# Recognition of an archaeal UPF0145 protein by an antibody Fv

The target was AYL29_005720, a small archaeal protein of the UPF0145 family. Its site combined several β-strands, the end of a helix and nearby loop residues.

Target sequence: MRNVIAVTSPGIPGYRVVEVLGIVTGSSVRTRGMGGRLMAGVEAMLGGRGEAYLMELEKARDEALRELLDKTARMGGNAVISVDFETTQILEGFVVVTVYGTAVKAVPE

Starting Fv: VH: QVQLVQSGAEVKKPGASVKVSCKASGYTLTEYPMHWVRQAPGQGLEWMGYINADNGVTKYNEKFRGKATMTSDTSASTAYMELSSLRSDDTAVYYCARLTSVGLGLLYWGQGTTVTVSS VL: DIVMTQSPSTLSASVGDRVTITCKASQDIYTYLAWYQQKPGKAPKLLISDASSLQSGVPSRFSGSGSGTEFTLTISSLQPDDFATYFCQQLVTTPYTFGQGTKLEIK

Backbone model:
């Protein structure tokens, strides 16, 4: 499996961009209702400070990032630069996490 | 189970145009860029460009810019390449091809479409 | 554009021989090189990706090596099915150029 590096910076120290492959995005949708029973149990164990919701948000970010990396690899890229995340709550407790960046092919300097 | 099936052979006169199709099955067309490669009679392989149906990016070998136009129709799972203002030296076999899922290399190829340009 | 030069252009060999085909790039392409086999009237078949990674279903007598500007495809013991034309291709930057080809013929 080709290893794809994602960075929030516009470049990667020690590397030179040799091809820009375009904008790439990844996303994950989470619902509050499906996790309610399980999350209540986890929250009780963790002291009820909303940590169950933080765990779901972290999973959504991981899923969105994985999709971004996979798409980049399928384009023939090995890096994504200028990566950023957007988290949006939509109707009835749906949370969408979107990650985007510029897929590139980068080589050592 | 990935398969690329191209349209049939074409015989054209100089000045005409031709549109070659490449129907993809076994994956979603937007998952991978589609590459186009030509091979003139008795000659080697020549990379023409690719189209990425997901983000709309096209890359052309400058030699074919203005000659070739690559498009896609996601609902038909089909990529197209149109060659305009055909000349006799456009006579070749034209292939569509897709990258491997692991590594860099063109793993899946269409069967090729022979375009013959003669007066 | 990166120029890919193969040598030899034509190679005559007998079944059982060890065969080496070389591919030279006009500039550093790191390991971003693929090898293909093509028989008359057929589409190319990918043998090796990333200079040395053998494609699934390709016989183990095929191997690739090299990095930077010089690459080799080796067939350790030539079989009758291996008589074909071989191409290298760089995939570091567009246009993704091919070598001119090496025709491997039976002696």
């Amino acid at each position: 499996m080709r290893n794809v590096i994602a960075v929030t910076s516009p470049g990667i120290p020690g590397y030179r961009v040799v091809e820009v492959l375009g904008i790439v995005t990844g996303s994950s949708v989470r619902t509050r209702g499906m996790g309610g029973r399980l999350m209540a149990g986890v929250e009780a164990m963790l002291g009820g400070r909303g940590e169950a919701y933080l765990m779901e948000l972290e999973k959504a970010r991981d899923e969105a990032l994985r999709e971004l990396l996979d798409k980049t690899a399928r384009m023939g890229g090995n890096a994504v630069i200028s990566v950023d995340f957007e988290t949006t709550q939509i109707l009835e407790g749906f949370v969408v996490v979107t990650v985007y960046g510029t897929a590139v092919k980068a080589v050592p300097e | 189970q990935v398969q690329l099936v191209q349209s049939g052979a074409e015989v054209k006169k100089p000045g005409a145009s031709v549109k070659v199709s490449c129907k993809a099955s076994g994956y979603t067309l937007t998952e991978y860029p589609m590459h186009w490669v030509r091979q003139a009679p008795g000659q080697g392989l020549e990379w023409m460009g690719y189209i990425n149906a997901d983000n709309g990016v096209t890359k052309y070998n400058e030699k074919f810019r203005g000659k070739a136009t690559m498009t896609s129709d996601t609902s038909a799972s089909t990529a197209y390449m149109e060659l305009s203002s055909l000349r006799s030296d456009d006579t070749a076999v034209y292939y569509c091809a897709r990258l491997t899922s692991v590594g860099l290399g063109l793993l899946y190829w269409g069967q090729g479409t022979t375009v013959t340009v003669s007066s | 554009d990166i120029v890919m030069t193969q040598s030899p252009s034509t190679l005559s060999a007998s079944v059982g021989d060890r065969v080496t085909i070389t591919c030279k790039a006009s500039q550093d392409i790191y390991t971003y090189l693929a090898w293909y086999q093509q028989k008359p009237g057929k589409a190319p078949k990918l043998l090796i990706s990333d200079a040395s990674s053998l494609q699934s279903g390709v016989p183990s007598r095929f191997s690739g090596s090299g990095s930077g500007t010089e690459f080799t495809l080796t067939i350790s013991s030539l079989q009758p099915d291996d008589f074909a034309t071989y191409f290298c291709q760089q995939l570091v930057t567009t246009p993704y150029t091919f070598g001119q080809g090496t025709k491997l013929e039976i002696k």

Numbering is sequential along each chain and follows no antibody scheme. The target's strands supplied Arg16, Val18 to Ile23, Asn78 and Lys105 to Pro108. The helix contributed Lys71, Ala73, Arg74 and Met75, and loops added Arg2 and Gly76.

A script chose the changes, and each round was compared with the parent sequence, the best design up to that point. However plausible, all structures and binding effects described here were computed, not measured.

## Round 1: heavy-chain P33L

The heavy-chain change P33L, in CDR-H1, was predicted to be very harmful. Pro33 had rested against target Met75, whereas the leucine variant could not be placed reliably on the target. Leucine is also nonpolar, but it is larger and lacks the ring that restrains proline's backbone.

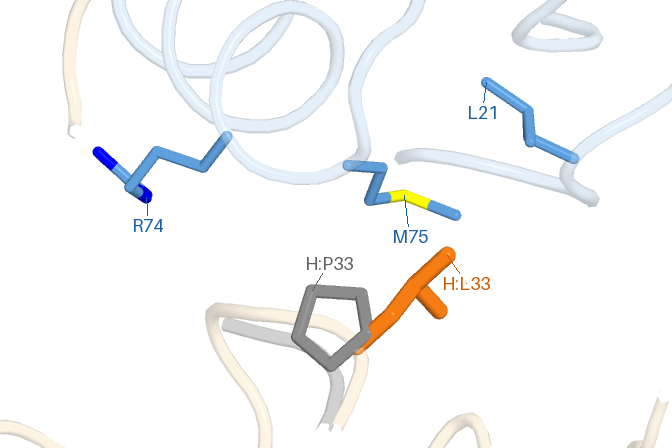
Heavy-chain P33L, with the old side chain in gray, the new one in orange, and target Leu21, Arg74 and Met75 in blue. Dashes in these pictures mark polar contacts in a single prediction; the text follows the consensus of the predictions, so the two can differ.

## Round 2: heavy-chain P33V

Heavy-chain P33V also came out far behind in the prediction. No dependable model of the complex remained to show what became of the Met75 contact. Since valine is smaller than leucine, proline's shape or rigidity seemed a likelier explanation for both results than size alone.

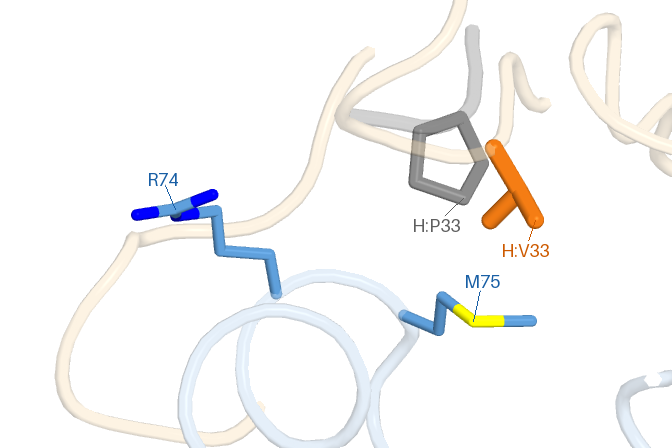
Heavy-chain P33V beside target Arg74 and Met75.

## Round 3: heavy-chain E31Y and light-chain Y32L

Combining heavy-chain E31Y with light-chain Y32L gave a poorer predicted binder. In CDR-H1, Tyr31 kept the backbone hydrogen bond to target Arg74 and added packing against it. In CDR-L1, Tyr32 had hydrogen-bonded to target Asn78 and lain against Lys105, while leucine only grazed the lysine. That loss was the likelier cause, although neither change was tested alone.

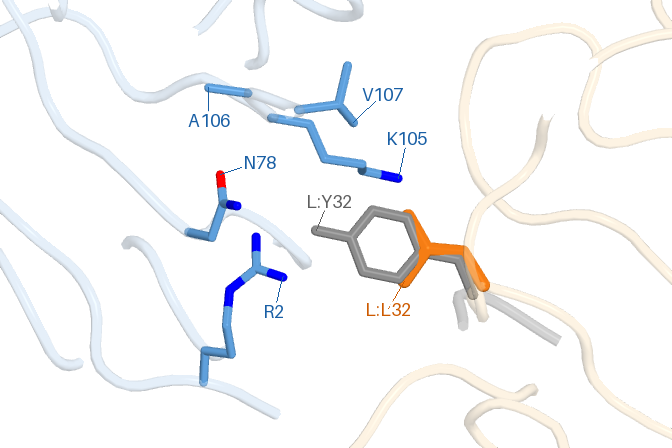
Light-chain Y32L near target Arg2, Asn78 and Lys105.

## Round 4: light-chain T93R

Light-chain T93R, in CDR-L3, was predicted to be harmless but no better, so the parent sequence stayed. Threonine's hydrogen bond to the backbone of target Val18 gave way to marginal contact with Val18 and Glu19. Either that bond mattered little or arginine's attraction to the glutamate compensated.

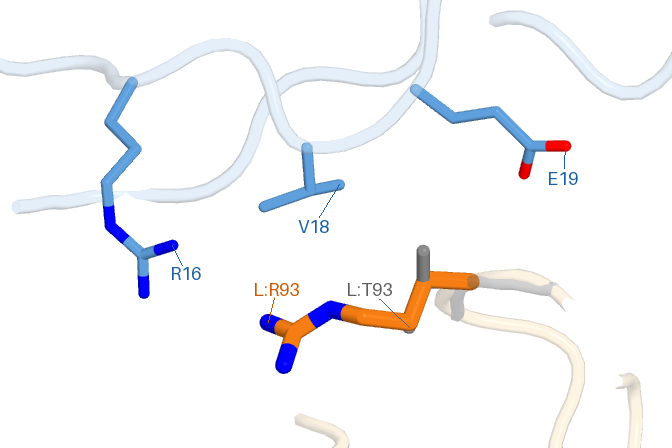
Light-chain T93R with target Arg16, Val18 and Glu19.

## Round 5: light-chain Y30L

With light-chain Y30L, the Fv was expected to be a much weaker binder. Tyr30 of CDR-L1 had covered target Val107 and Pro108, and without it the binding orientation was uncertain. A broad aromatic face probably suited this nonpolar patch better than a branched side chain.

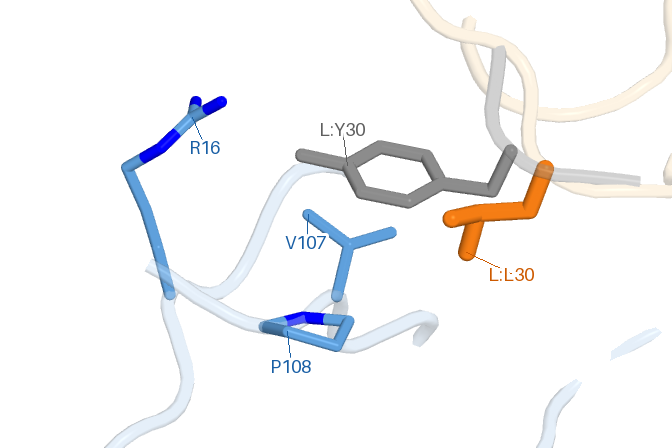
Light-chain Y30L beside target Arg16, Val107 and Pro108.

## Round 6: light-chain Y32H

The prediction put light-chain Y32H far behind the parent sequence. Tyrosine had engaged target Asn78 and Lys105, but the histidine variant yielded no trustworthy complex. Although aromatic and able to hydrogen-bond, histidine may have been too short to serve both partners.

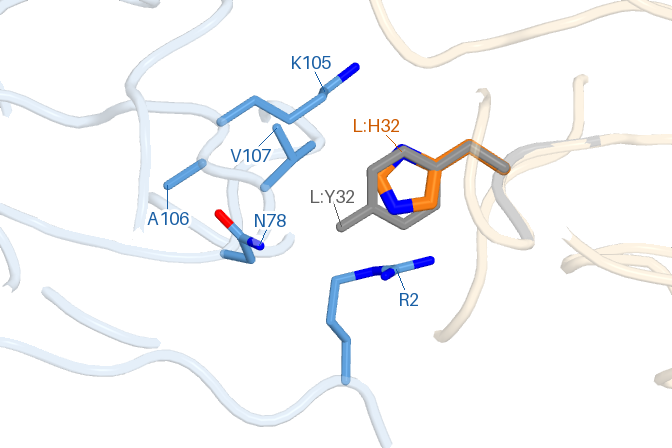
Light-chain Y32H laid onto the parent's pose, near target Asn78 and Lys105.

## Round 7: light-chain T94Y

Light-chain T94Y made a much poorer predicted binder. Thr94 of CDR-L3 had only brushed target Glu19, yet with tyrosine there the Fv had no reliable placement. The small original contact did not explain so large an effect; possibly there was no room for a ring.

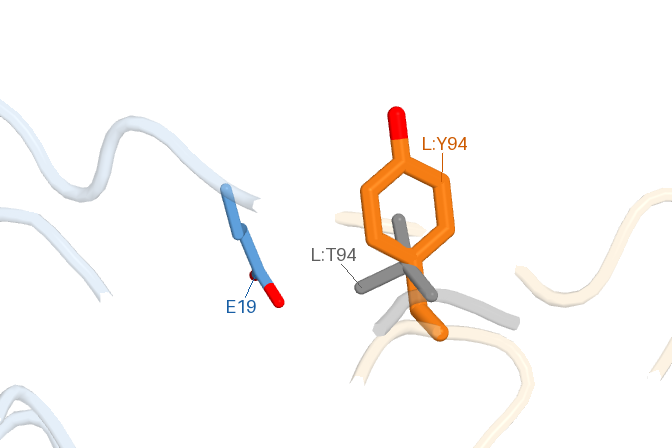
Light-chain T94Y next to target Glu19.

## Round 8: light-chain Y32K and T93Q

Together, light-chain Y32K and T93Q were predicted to be severely harmful. The original residues had hydrogen-bonded to target Asn78 and the Val18 backbone, respectively, and the variant's contacts could not be assigned. Lysine was the stronger suspect, since it would bring positive charge near target Lys105 and position 93 had already tolerated arginine, but the two effects were not separated.

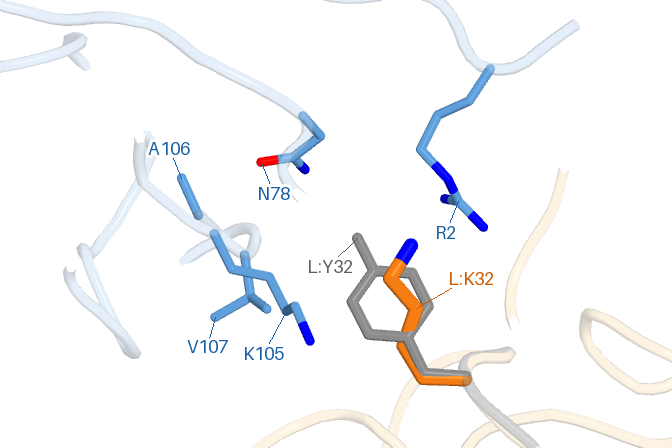
Light-chain Y32K superimposed on the parent's pose, with target Arg2, Asn78 and Lys105.

## Round 9: heavy-chain K59V

Heavy-chain K59V, in CDR-H2, came out behind in the prediction. Lys59 had formed a salt bridge with target Glu19 and a hydrogen bond to the Val20 backbone. Short, uncharged valine made no lasting contact. Heavy-chain Tyr50 gained a hydrogen bond to Glu19, apparently too little to replace the lysine.

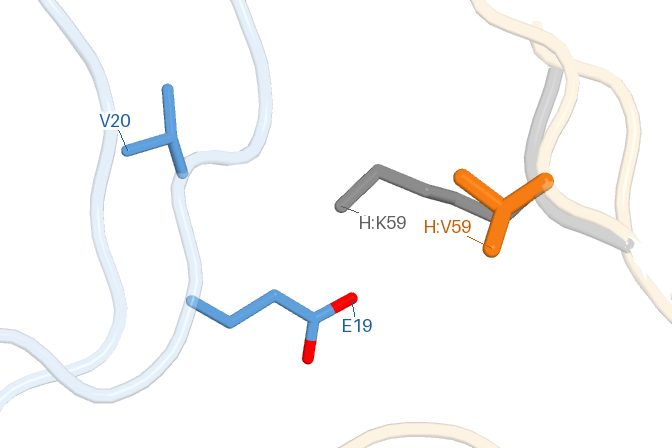
Heavy-chain K59V with target Glu19 and Val20.

## Round 10: heavy-chain L99K

Heavy-chain L99K, in CDR-H3, was predicted to be helpful, and this variant became the parent sequence. Leucine had lightly touched target Arg74, Met75 and Gly76, and lysine lay just as loosely by Ala73, Arg74 and Gly76. Heavy-chain Tyr50 again acquired a hydrogen bond to target Glu19, now with Lys59 retained. That may have contributed, but the local contacts did not explain the gain.

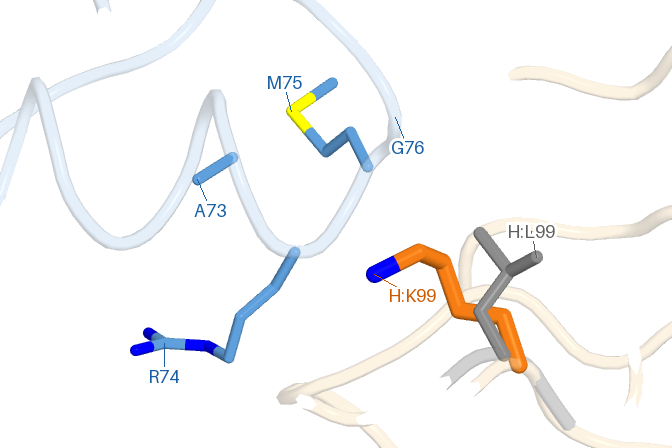
Heavy-chain L99K near target Ala73, Arg74, Met75 and Gly76.

## Round 11: heavy-chain N55M

The heavy-chain N55M variant was expected to be a far weaker binder than its new parent. Asn55 of CDR-H2 had hydrogen-bonded to the target backbone at Leu21 and Ile23, whereas methionine scarcely reached Ile23. The salt bridge from light-chain Asp50 to target Arg2 also disappeared. Exposed strand backbone favors polar partners, which probably made methionine a poor substitute for the amide.

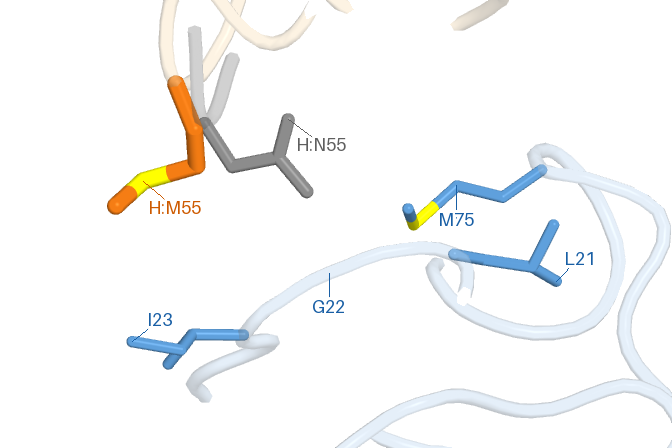
Heavy-chain N55M beside target Leu21, Gly22, Ile23 and Met75.

## Round 12: heavy-chain E31Q

Heavy-chain E31Q produced a poorer predicted binder. The backbone of Glu31 had hydrogen-bonded to target Arg74, while Gln31 made only glancing contact. Glutamine has the same backbone, so the effect was presumably indirect, perhaps through lost attraction to the arginine's charge.

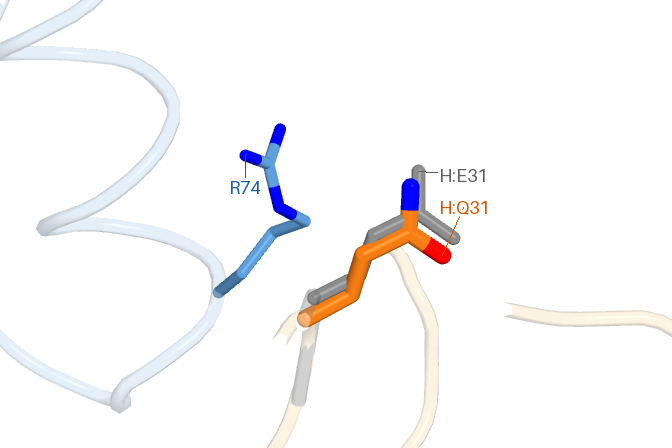
Heavy-chain E31Q next to target Arg74.

## Round 13: light-chain V92F and Y96I

The light-chain pair V92F and Y96I, both in CDR-L3, fell far behind in the prediction. The Val92 backbone had hydrogen-bonded to target Lys105, while Tyr96 had bonded to both Glu19 and Lys105 and leaned on the glutamate. No convincing complex emerged for the variant. Added bulk at 92, loss of the phenol at 96, or both could have been responsible.

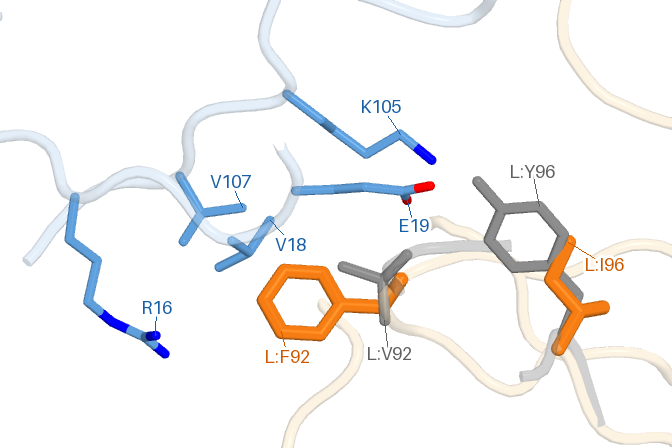
Light-chain V92F and Y96I laid onto the parent's pose, near target Val18, Glu19 and Lys105.

## Round 14: heavy-chain A53S and V102D

Heavy-chain A53S and V102D together came out ahead in the prediction, and both were carried forward. Position 53 in CDR-H2 had no persistent target contact before or after. In CDR-H3, Val102 had packed against target Met1, whereas Asp102 sat loosely by Arg2 and Ala73, where its charge may have suited the arginine.

Elsewhere, heavy-chain Gly103 gained a backbone-to-backbone hydrogen bond with target Ala73. Light-chain Tyr32 recovered its bond to Asn78, absent in the parent, and light-chain Thr93 gained one to Glu19. In exchange, the heavy chain lost the hydrogen bonds from Glu31 to target Arg74 and from Tyr50 to Glu19, along with the packing of Leu104 against Gly76. The interface seemed to have settled differently, and neither change could be credited alone.

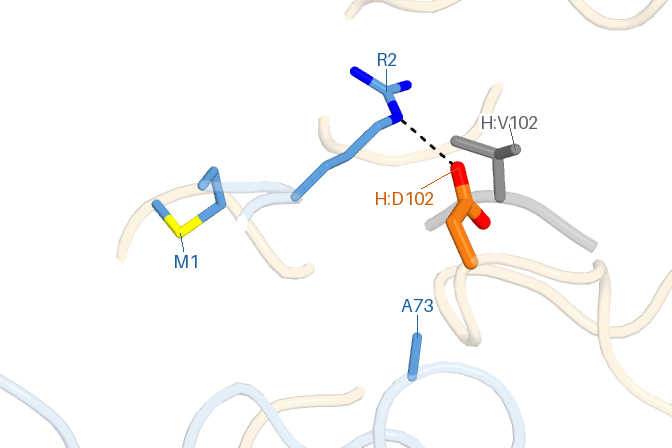
Heavy-chain V102D with target Met1, Arg2 and Ala73.

## Round 15: heavy-chain Y32D and T100Q

Introducing heavy-chain Y32D and T100Q was predicted to be very harmful. Tyr32 of CDR-H1 had lain against target Arg74, while Thr100 of CDR-H3 had no consistent contact. The variant's position on the target was unresolved. Aspartate's charge may have been no substitute for aromatic packing, although glutamine could also have disturbed CDR-H3.

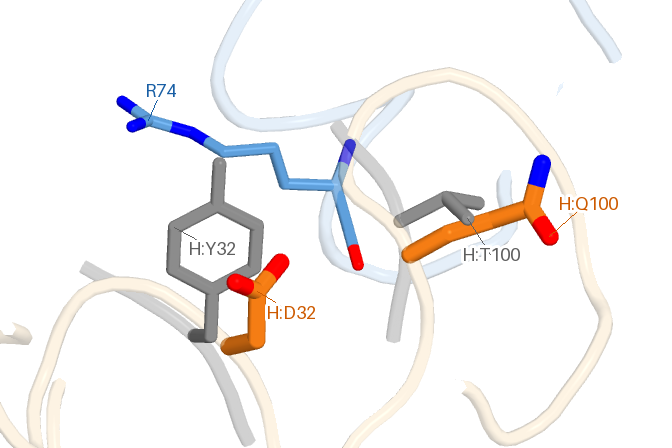
Heavy-chain Y32D and T100Q near target Arg74.

## Round 16: heavy-chain K99L

Heavy-chain K99L, a return to the starting residue, gave a better predicted binder and was kept. Both side chains only skimmed target Arg74, Met75 and Gly76, so the contacts offered no explanation. Lysine had been favored before Ser53 and Asp102 arrived and leucine afterward, suggesting that the preference depended on the surrounding sequence.

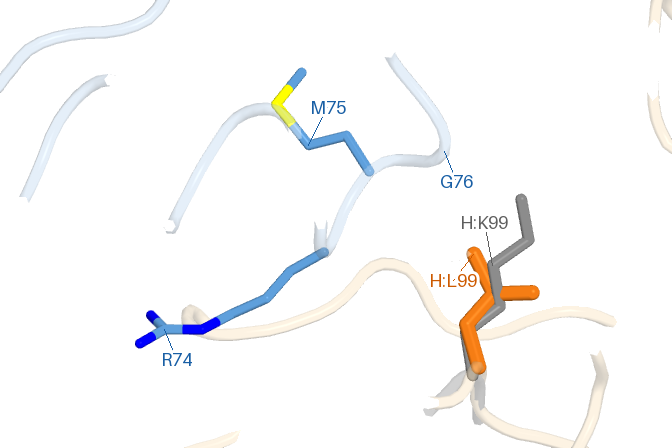
Heavy-chain K99L beside target Arg74, Met75 and Gly76.

## The resulting Fv

The design from round 16 was the best overall. It differed from the start only by heavy-chain A53S and V102D, yet was expected to be a much stronger binder, with a confidently modelled interface.

Final Fv: VH: QVQLVQSGAEVKKPGASVKVSCKASGYTLTEYPMHWVRQAPGQGLEWMGYINSDNGVTKYNEKFRGKATMTSDTSASTAYMELSSLRSDDTAVYYCARLTSDGLGLLYWGQGTTVTVSS VL: DIVMTQSPSTLSASVGDRVTITCKASQDIYTYLAWYQQKPGKAPKLLISDASSLQSGVPSRFSGSGSGTEFTLTISSLQPDDFATYFCQQLVTTPYTFGQGTKLEIK

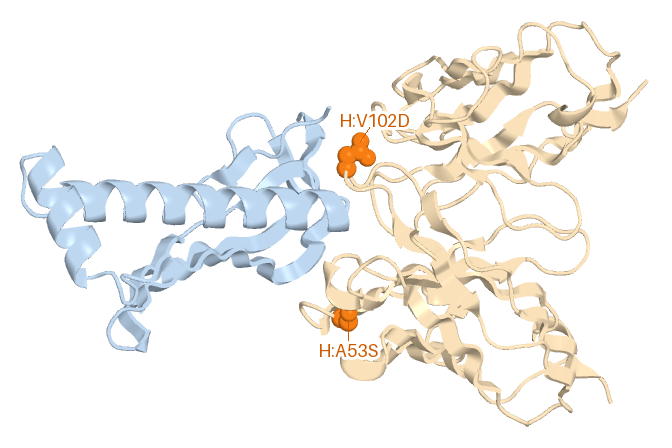
The final complex, with the target in pale blue, the Fv in pale orange, and the side chains of heavy-chain Ser53 and Asp102 as orange spheres.

## What the target favored

Along the target's strands, the predictions favored well-matched polar groups: an amide at heavy-chain 55 for the backbone of Leu21 and Ile23, and a long, positive side chain at heavy-chain 59 for Glu19 and Val20. They also favored tyrosines at light-chain 30, over Val107 and Pro108, and at light-chain 32, by Asn78 and Lys105. Small, polar light-chain Thr94, which hydrogen-bonded to Glu19 in the final model, was much preferred to tyrosine, while position 93 accepted arginine.

At the target's helix, the best model placed heavy-chain Pro33 against Met75, Tyr32 against Arg74, Asp54 in a salt bridge with Lys71, and the Gly103 backbone in a hydrogen bond with Ala73. Heavy-chain Ser53 and Asp102 were favored as a pair, and did best with leucine at 99.

The predictions argued against replacing heavy-chain Pro33 with branched side chains, shrinking the CDR-L1 tyrosines, exchanging the polar contacts of CDR-H2 for nonpolar ones, or substituting glutamine for heavy-chain Glu31. Heavy-chain Tyr32 and light-chain Tyr96 also appeared worth keeping, although each was replaced only alongside another change.